# Reading an antibody interface with a UPF0033 protein, mutation by mutation

The starting design is an antibody Fv modelled against a UPF0033 domain-containing protein from Rhodobacterales, with its heavy chain (HC) along a loop and strand of the target and its light chain (LC) alongside. All structures and binding outcomes here are computer predictions, not measurements.

Target sequence, possibly one domain of the protein: MDTDAYDPGIPPDLVIDTRGLLCPLPVLRARKALKALEPGAILEMSADDPAARIDVPHFCTEQGHVLLSLREDGADLVFRLRKGG

Starting design: VH: QVQLVQSGAEVKKPGSSVKVSCKASGGSFDNFVAHWVRQAPGQGLEYLGYINPLYGTANYNEKFKGRVTITADKSTSTAYMELSSLRSEDTAVYYCARKGSYEGEPLRMYWGQGTMVTVSS VL: DVVMTQSPLSLPVTLGQPASISCRSSQSLVDSYGETFLYWFQQRPGQSPRRLIYKASNLDSGVPDRFSGSGSGTDFTLKISRVEAEDVGVYYCMQGTDTPWTFGQGTKLEIK

Modelled complex:
């Protein structure tokens, strides 16, 4: 996946850390965090469960959110999601 | 009481540094990005940059890169902005801004009260 | 940097009358997902800025509904349907499509 598609100059609104959590917990935490945001807002979330690489994009598709980027930093997966409206 | 409280006014000589603090209280702020903006006397607003509180990484306006350092301390819910090699044109009110929530209230963007930094010889 | 141009820069208004402030950007503020990154801020005398409008037309929490925002692309308007004494201050538009975020010059609203 091309992790450079997202412009790092645009700040996220909210950041959450789901490292150490196994599926489905990272997606559940993302769902909770996104409920607190206005449409169009950006959530950044970290995860280290390899399954999140599949589960987070699927969650975005099912819930109408936009996966903006995935950056890999060692074992860490850093997602940026835009809340759908 | 949801608020961002900044450190007090400072008078500085050219060439020195200033570090302004911005403490969040009364609400949930720790997972939200903190922004810094300044306003010279009689002038408009100018963006300095932001800090990602999770990773402690900052993004800076290129105009200030090399002179500005933005940090955060999650244990005290405080963000910091340090500006070095001060010049007279750095005289301004410095503001922090951060989204936060309070129980039962919608998400809002809060601003600190501002910190006047005066650079004079 | 994206240039934001406001007009008028000084806006004297009679209490109870409408006010309108224009903001124009040097490039489109609509991203590839259809979101518009235009924001309006109010700064009352001696106070910090306060966000009024986000994403061109959405009222921020706690902002009176006499404020409204409109526009698209590069041309935006902030309106106050009936100016009240507490509306005195400087109004700024801001773009959030790219960092550094940039502001208009400000419009000083005064009661005449």
């Amino acid at each position: 996946m091309d992790t450079d598609a997202y412009d790092p100059g645009i700040p996220p609104d909210l950041v959450i850390d789901t490292r150490g959590l196994l599926c489905p917990l990272p997606v559940l935490r993302a769902r909770k965090a996104l409920k607190a945001l206005e449409p169009g807002a950006i959530l950044e979330m970290s995860a280290d469960d390899p399954a999140a690489r599949i589960d987070v994009p699927h969650f975005c598709t099912e819930q109408g959110h936009v996966l903006l980027s995935l950056r890999e930093d060692g074992a860490d997966l850093v997602f940026r999601l835009r809340k759908g409206g | 009481q949801v608020q961002l409280v900044q450190s007090g006014a400072e008078v500085k000589k050219p060439g020195s540094s200033v570090k302004v603090s911005c403490k969040a209280s009364g609400g949930s702020f720790d997972n939200f990005v903190a922004h810094w903006v300044r306003q010279a006397p009689g002038q408009g607003l100018e963006y300095l940059g932001y800090i990602n509180p999770l990773y402690g990484t900052a993004n800076y306006n290129e105009k200030f890169k090399g002179r500005v350092t933005i940090t955060a301390d999650k244990s005290t819910s405080t963000a910091y902005m340090e500006l070095s090699s001060l010049r007279s044109e750095d005289t301004a009110v410095y503001y922090c801004a951060r989204k936060g929530s309070y129980e039962g209230e919608p998400l809002r963007m809060y601003w600190g009260q501002g910190t006047m930094v005066t650079v004079s010889s | 940097d994206v240039v934001m141009t406001q007009s008028p820069l000084s806006l004297p208004v009679t209490l109870g009358q409408p006010a309108s402030i224009s903001c124009r950007s040097s490039q489109s503020l609509v991203d590839s997902y259809g979101e518009t990154f235009l924001y309006w801020f109010q700064q009352r005398p001696g106070q910090s800025p306060r966000r009024l409008i986000y994403k061109a037309s959405n009222l921020d929490s706690g902002v009176p509904d006499r404020f409204s925002g409109s526009g698209s692309g590069t041309d935006f308007t902030l309106k106050i349907s009936r100016v009240e004494a507490e509306d005195v201050g400087v109004y700024y538009c801001m773009q959030g499509t790219d960092t550094p975020w940039t502001f208009g010059q400000g419009t000083k609203l005064e009661i005449k």

Numbering is sequential along each chain, without an antibody scheme.

HC H35, HC Y50 and LC W101 gather around target P11. HC V33 and HC N31 make backbone hydrogen bonds with target D13 and V15, respectively. Salt bridges link HC K99 to target D13 and E38, and LC D31 to target R82. This design is the first baseline, meaning the best so far, on which each candidate is built.

## 1. HC L107Y

With HC L107Y, the antibody is predicted to bind more tightly. The leucine in CDR-H3 rests against target L37, while the larger tyrosine also covers E38 and P39 in the same loop.

Elsewhere, HC F32 and HC S101 engage target A36, although HC K99 loses its bridge to target E38. The ring's broader surface plausibly outweighs that loss. The mutation joins the baseline.

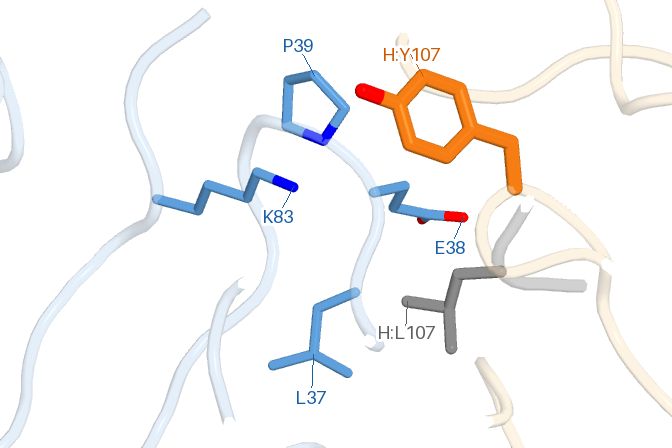
HC L107Y near target L37, E38 and P39, with the old binder laid onto the new pose, the old side chain gray, the new one orange and target residues blue. These views use one predicted model apiece and draw its polar contacts as dashes; the text goes by what most predictions agree on, which may be fewer bonds.

## 2. HC F32N, HC L54D and LC Y33G

The variant with HC F32N, HC L54D and LC Y33G looks like a far worse binder in the model, which finds no reliable pose. In the baseline, HC F32 contacts target L14 and A36, HC L54 meets target V15 and D17, and LC Y33 covers target V66, L68 and R82.

All three mutations remove nonpolar surface, and the new aspartate may also repel target D17. Their effects cannot be separated.

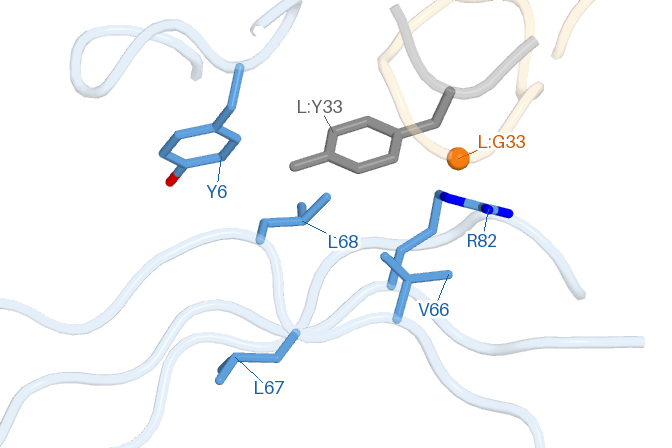
LC Y33G beside target Y6, V66, L68 and R82.

## 3. LC D31E and LC Y33F

Predicted affinity falls sharply with LC D31E and LC Y33F. The glutamate keeps the salt bridge to target R82, and the phenylalanine keeps the ring's packing while adding a backbone hydrogen bond to that arginine.

These local contacts don't explain the drop. It may reflect changes farther away, where HC F32 and HC S101 both let go of target A36.

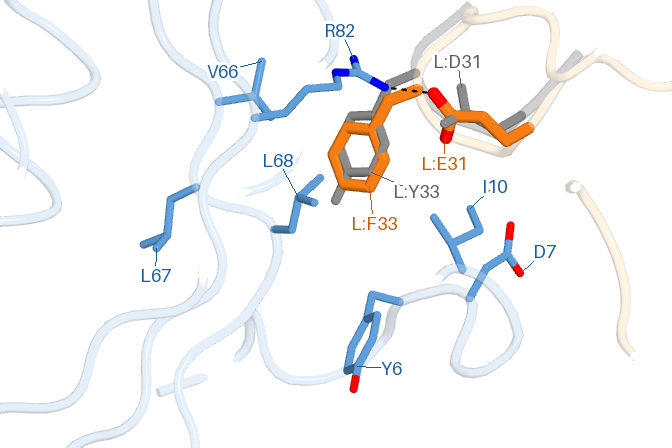
LC D31E and LC Y33F with target Y6, V66, L68 and R82.

## 4. HC G100M and HC Y102F

Following HC G100M and HC Y102F, the target is expected to be bound less well. The glycine only grazes target A36, but the tyrosine lies across helix residues K32, A33 and A36 of the target. Neither replacement holds a steady contact.

Glycine allows backbone shapes that other residues resist, so CDR-H3 may be distorted, though the missing hydroxyl could matter too.

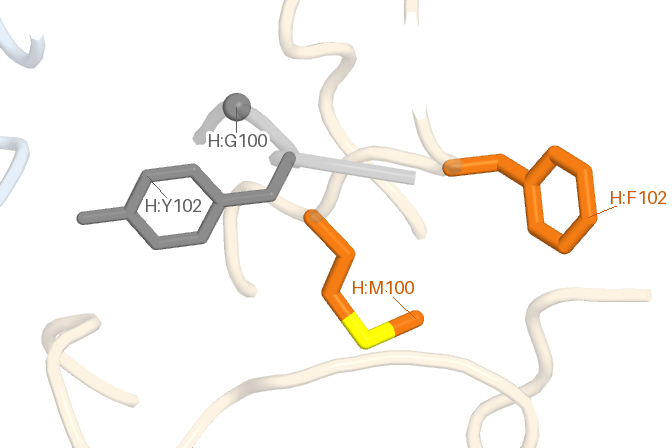
HC G100M and HC Y102F, with the old binder laid onto the new pose and no target residue close enough to draw.

## 5. HC K99N

As for HC K99N, the antibody ends up with weaker predicted binding. Lysine lies against target D13 and forms a salt bridge with it, whereas the shorter, neutral asparagine offers only a hydrogen bond. HC F32 also loses target A36. This acidic spot appears to prefer lysine's reach and charge.

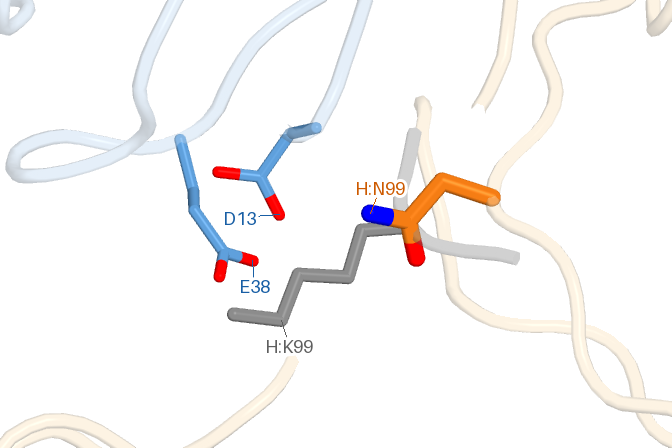
HC K99N with target D13 and E38.

## 6. HC D30L

For HC D30L, the computed binding verdict is unfavorable. The aspartate just brushes target L14, and leucine makes no lasting contact despite that hydrophobic neighbor. HC Y107 also slips off target P39. So faint an original contact leaves the cause unclear.

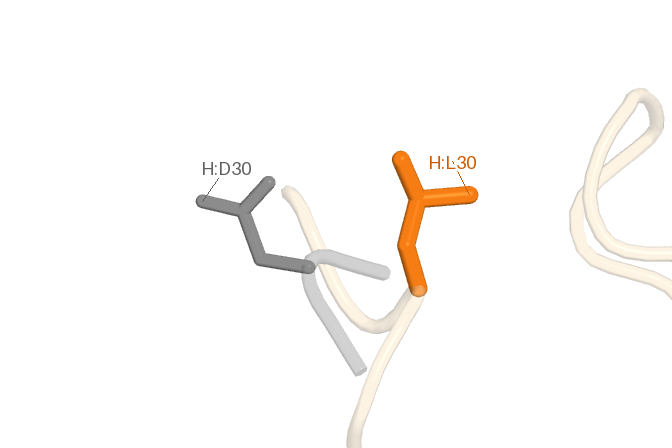
HC D30L, with no target residue near enough to show.

## 7. HC H35A

With HC H35A, the antibody is predicted to bind far more loosely. The histidine in CDR-H1 sits against target P11, and cutting it back to a methyl group leaves no dependable pose.

This single mutation isolates the position's importance. The ring probably forms one wall of the pocket around the proline and may also support neighboring antibody side chains.

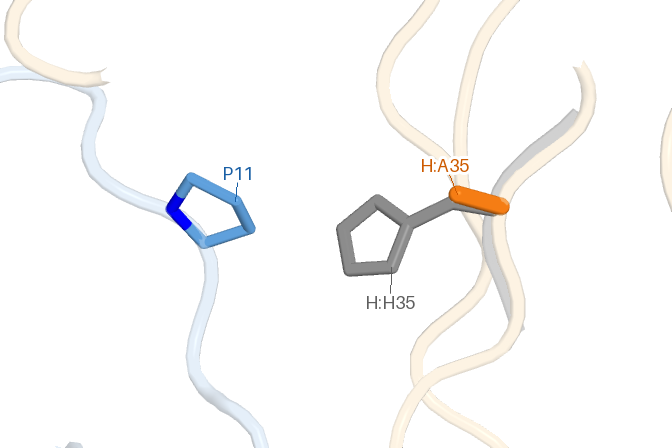
HC H35A beside target P11, with the variant laid onto the baseline's pose.

## 8. LC K55M and LC T97L

The variant with LC K55M and LC T97L looks like a better binder in the model. In the baseline, LC K55 skims target P39 and G40, and LC T97 hardly reaches target I10. Now the methionine settles against target G40 and the leucine against target I10.

Nonpolar side chains seem to suit these uncharged loop surfaces, though either mutation could supply most of the gain. Both enter the baseline.

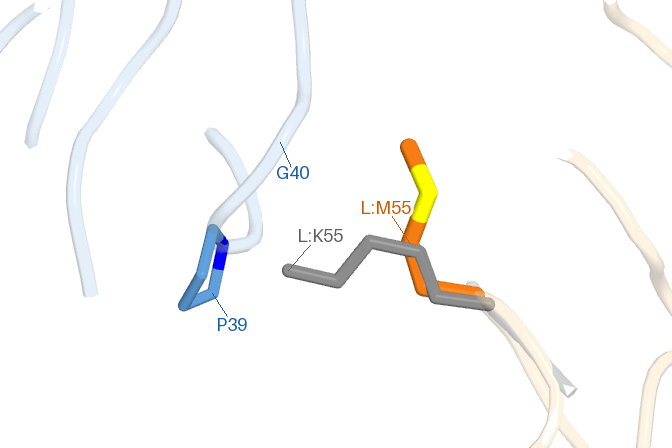
LC K55M with target P39 and G40.

## 9. HC F32N, HC L54F and HC Y55V

Predicted affinity is severely compromised by HC F32N, HC L54F and HC Y55V, and no convincing pose emerges. The original residues provide, in order, packing on target L14 and A36, packing on target V15 and D17, and a hydrogen bond to target S46.

HC F32N also appears in candidate 2, making the lost ring a suspect, but neither candidate tests it alone.

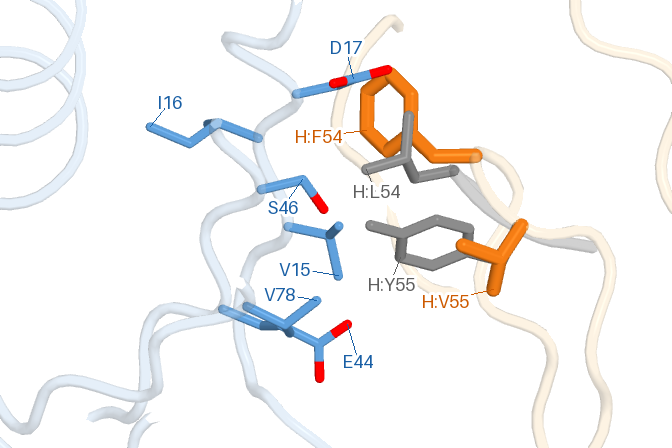
HC L54F and HC Y55V near target V15, D17, E44 and S46.

## 10. HC K99P, HC Y107R and LC Y33F

After HC K99P, HC Y107R and LC Y33F, the target is expected to be bound far less well, with no trustworthy pose. Proline cannot replace lysine's salt bridge to target D13, and it constrains the backbone. Arginine removes the ring covering target L37 through P39, while phenylalanine drops a hydroxyl near target Y6, V66 and L68. Any of these could contribute.

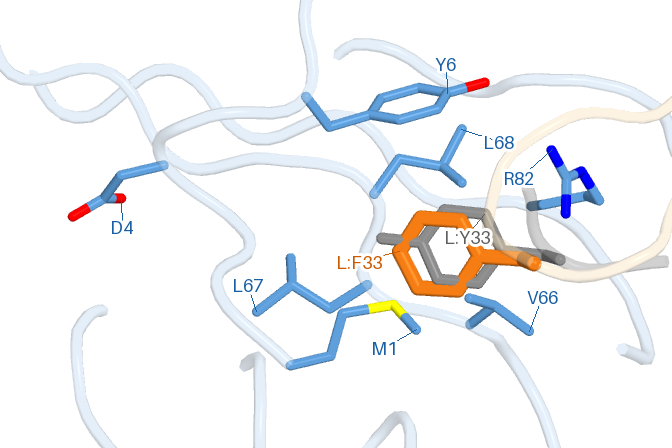
LC Y33F among target Y6, V66, L68 and R82.

## 11. HC Y50L and HC Y55L

With HC Y50L and HC Y55L, modelled binding ends up worse. HC L50 keeps the contact with target P11 and adds target Y6, but HC L55 trades the hydrogen bond to target S46 for a glancing touch on target E44.

HC H35 also loses target P11, suggesting that the proline pocket is disturbed even though the leucine still reaches it.

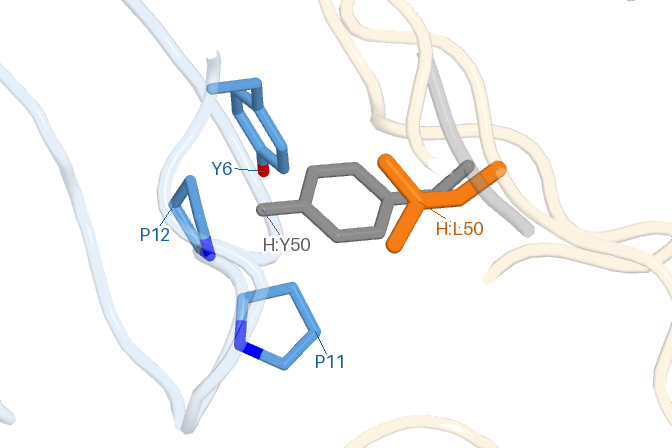
HC Y50L with target Y6, P11 and P12.

## 12. HC Y55S and HC G100V

The binding prediction for HC Y55S and HC G100V is strongly unfavorable. Serine keeps a hydroxyl but not tyrosine's hydrogen bond to target S46, and valine loses glycine's light touch on target A36. Neither engages the target steadily, and the pose shifts.

As in candidate 4, a side chain at HC position 100 may disrupt the loop, but a second mutation again clouds the reading.

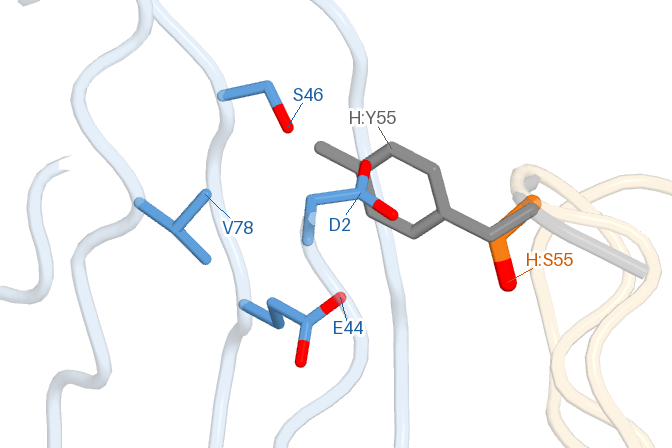
HC Y55S near target E44, S46 and V78.

## 13. LC Y39R

LC Y39R is predicted to loosen binding greatly. The tyrosine only grazes target E38, and arginine forms no steady contact despite its complementary charge. Meanwhile, HC F32 and HC S101 lose target A36, and HC Y102 loses target K32.

The tyrosine may matter mainly as a support for the heavy-chain loops facing the helix.

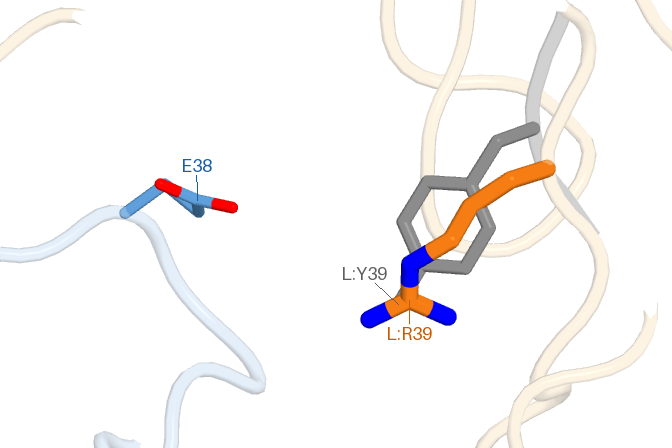
LC Y39R beside target E38.

## 14. HC Y50V, HC L54E and HC K99R

The variant with HC Y50V, HC L54E and HC K99R looks like a far worse binder in the model. Valine still touches target P11, glutamate keeps target V15 but loses D17, and arginine bridges both target D13 and E38.

However, the pose shifts, and CDR-H1 loses packing on target P12, V15 and A36. An extra salt bridge apparently cannot compensate for a smaller pocket residue, an acid near target D17, or arginine's own bulk.

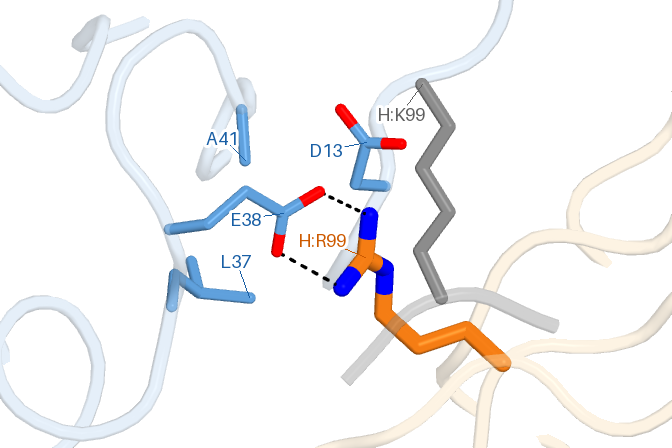
HC K99R with target D13, L37 and E38.

## 15. HC V33I and HC S101M

Computed affinity drops steeply with HC V33I and HC S101M, leaving no reliable pose. Both original residues make backbone-to-backbone hydrogen bonds, the valine with target D13 and the serine with target A36. The valine also nestles against target P12 and D13.

Such bonds demand a close approach, so larger side chains may not fit at one or both sites.

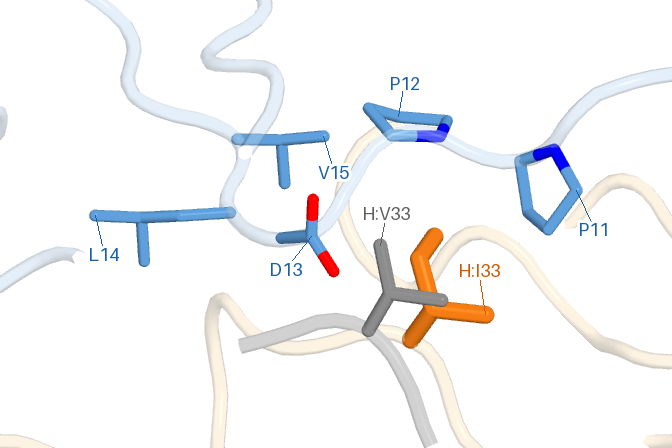
HC V33I along target P11 through V15.

## 16. HC N52K, HC Y55M and LC Y54F

Following HC N52K, HC Y55M and LC Y54F, the target is expected to be bound better than by the baseline. Lysine replaces asparagine's hydrogen bond to target E44 with a salt bridge, and it lies against target P12 as well as V15. Methionine gives up the hydrogen bond to target S46 and packs against target V15. Phenylalanine preserves the contacts with target E38 and P39.

Charge pairing beside nonpolar packing plausibly suits these strands, although no single mutation can take the credit. All three are carried forward.

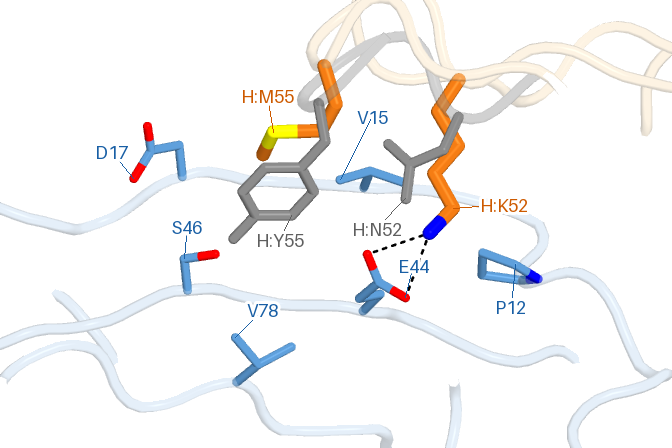
HC N52K and HC Y55M with target P12, V15, E44 and S46.

## 17. HC Y102P

As for HC Y102P, predicted binding ends up far worse. Tyrosine covers target A33 and A36, while proline makes no stable contact, and HC F32 loses target A36 too. New hydrogen bonds from HC Y107 to target L37 and K83 do not rescue it. Both the lost ring and proline's rigid backbone are plausible causes.

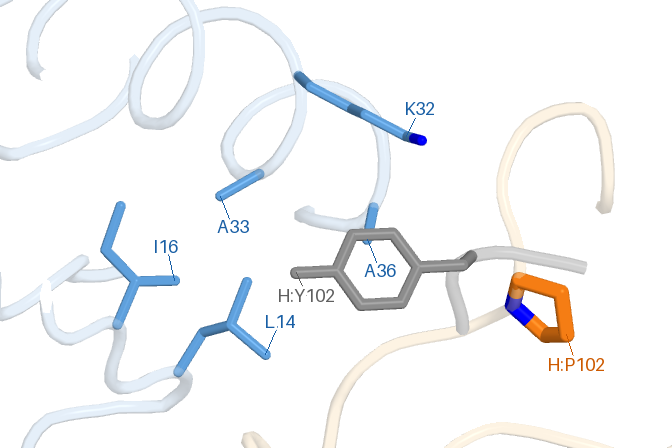
HC Y102P near target K32, A33 and A36.

## The final design

Candidate 16 is the overall best, with far better predicted binding than the start and a confidently modelled interface. It carries HC N52K, HC Y55M, HC L107Y, LC Y54F, LC K55M and LC T97L.

Final sequence: VH: QVQLVQSGAEVKKPGSSVKVSCKASGGSFDNFVAHWVRQAPGQGLEYLGYIKPLMGTANYNEKFKGRVTITADKSTSTAYMELSSLRSEDTAVYYCARKGSYEGEPYRMYWGQGTMVTVSS VL: DVVMTQSPLSLPVTLGQPASISCRSSQSLVDSYGETFLYWFQQRPGQSPRRLIFMASNLDSGVPDRFSGSGSGTDFTLKISRVEAEDVGVYYCMQGLDTPWTFGQGTKLEIK

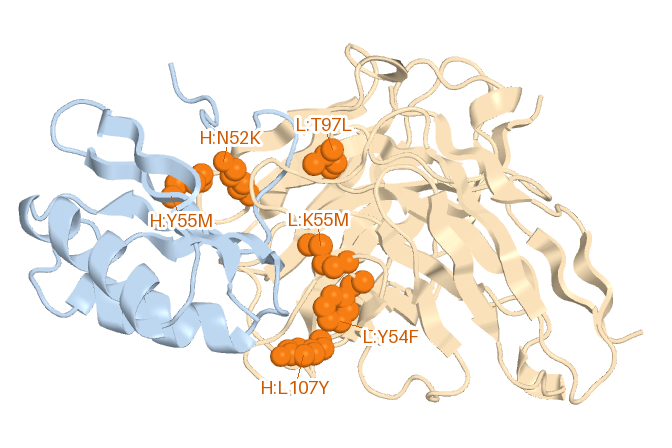
The whole final complex, with the target pale blue, the binder pale orange and side chains that differ from the start as orange spheres.

## What this target wants

The predictions favor a pocket of rings around target P11, built from HC H35, HC Y50 and LC W101. Beside it, HC N31 and HC V33 pair with the target's backbone. Lysines suit HC positions 99 and 52, opposite target D13 and E44, while LC D31 pairs with target R82.

They also favor aromatic residues along the target's helix and the following loop: HC F32 and HC Y102 at target A36, and HC Y107 over target E38 and P39. Every candidate that keeps a pose but loses the contact between HC F32 and target A36 fares worse. Nonpolar side chains fit at HC positions 54 and 55 near target V15, LC position 55 near target G40, and LC position 97 near target I10, though that evidence comes from combined mutations.

The predictions argue against shrinking HC H35, neutralizing HC K99, or putting proline at HC position 102. Less certainly, they discourage acids near target D17 and added bulk at HC V33, HC G100 or HC S101. Even HC D30 and LC Y39, which hardly meet the target, do better than the replacements tried. Extra polar contacts appear worthwhile only when the surrounding fit survives.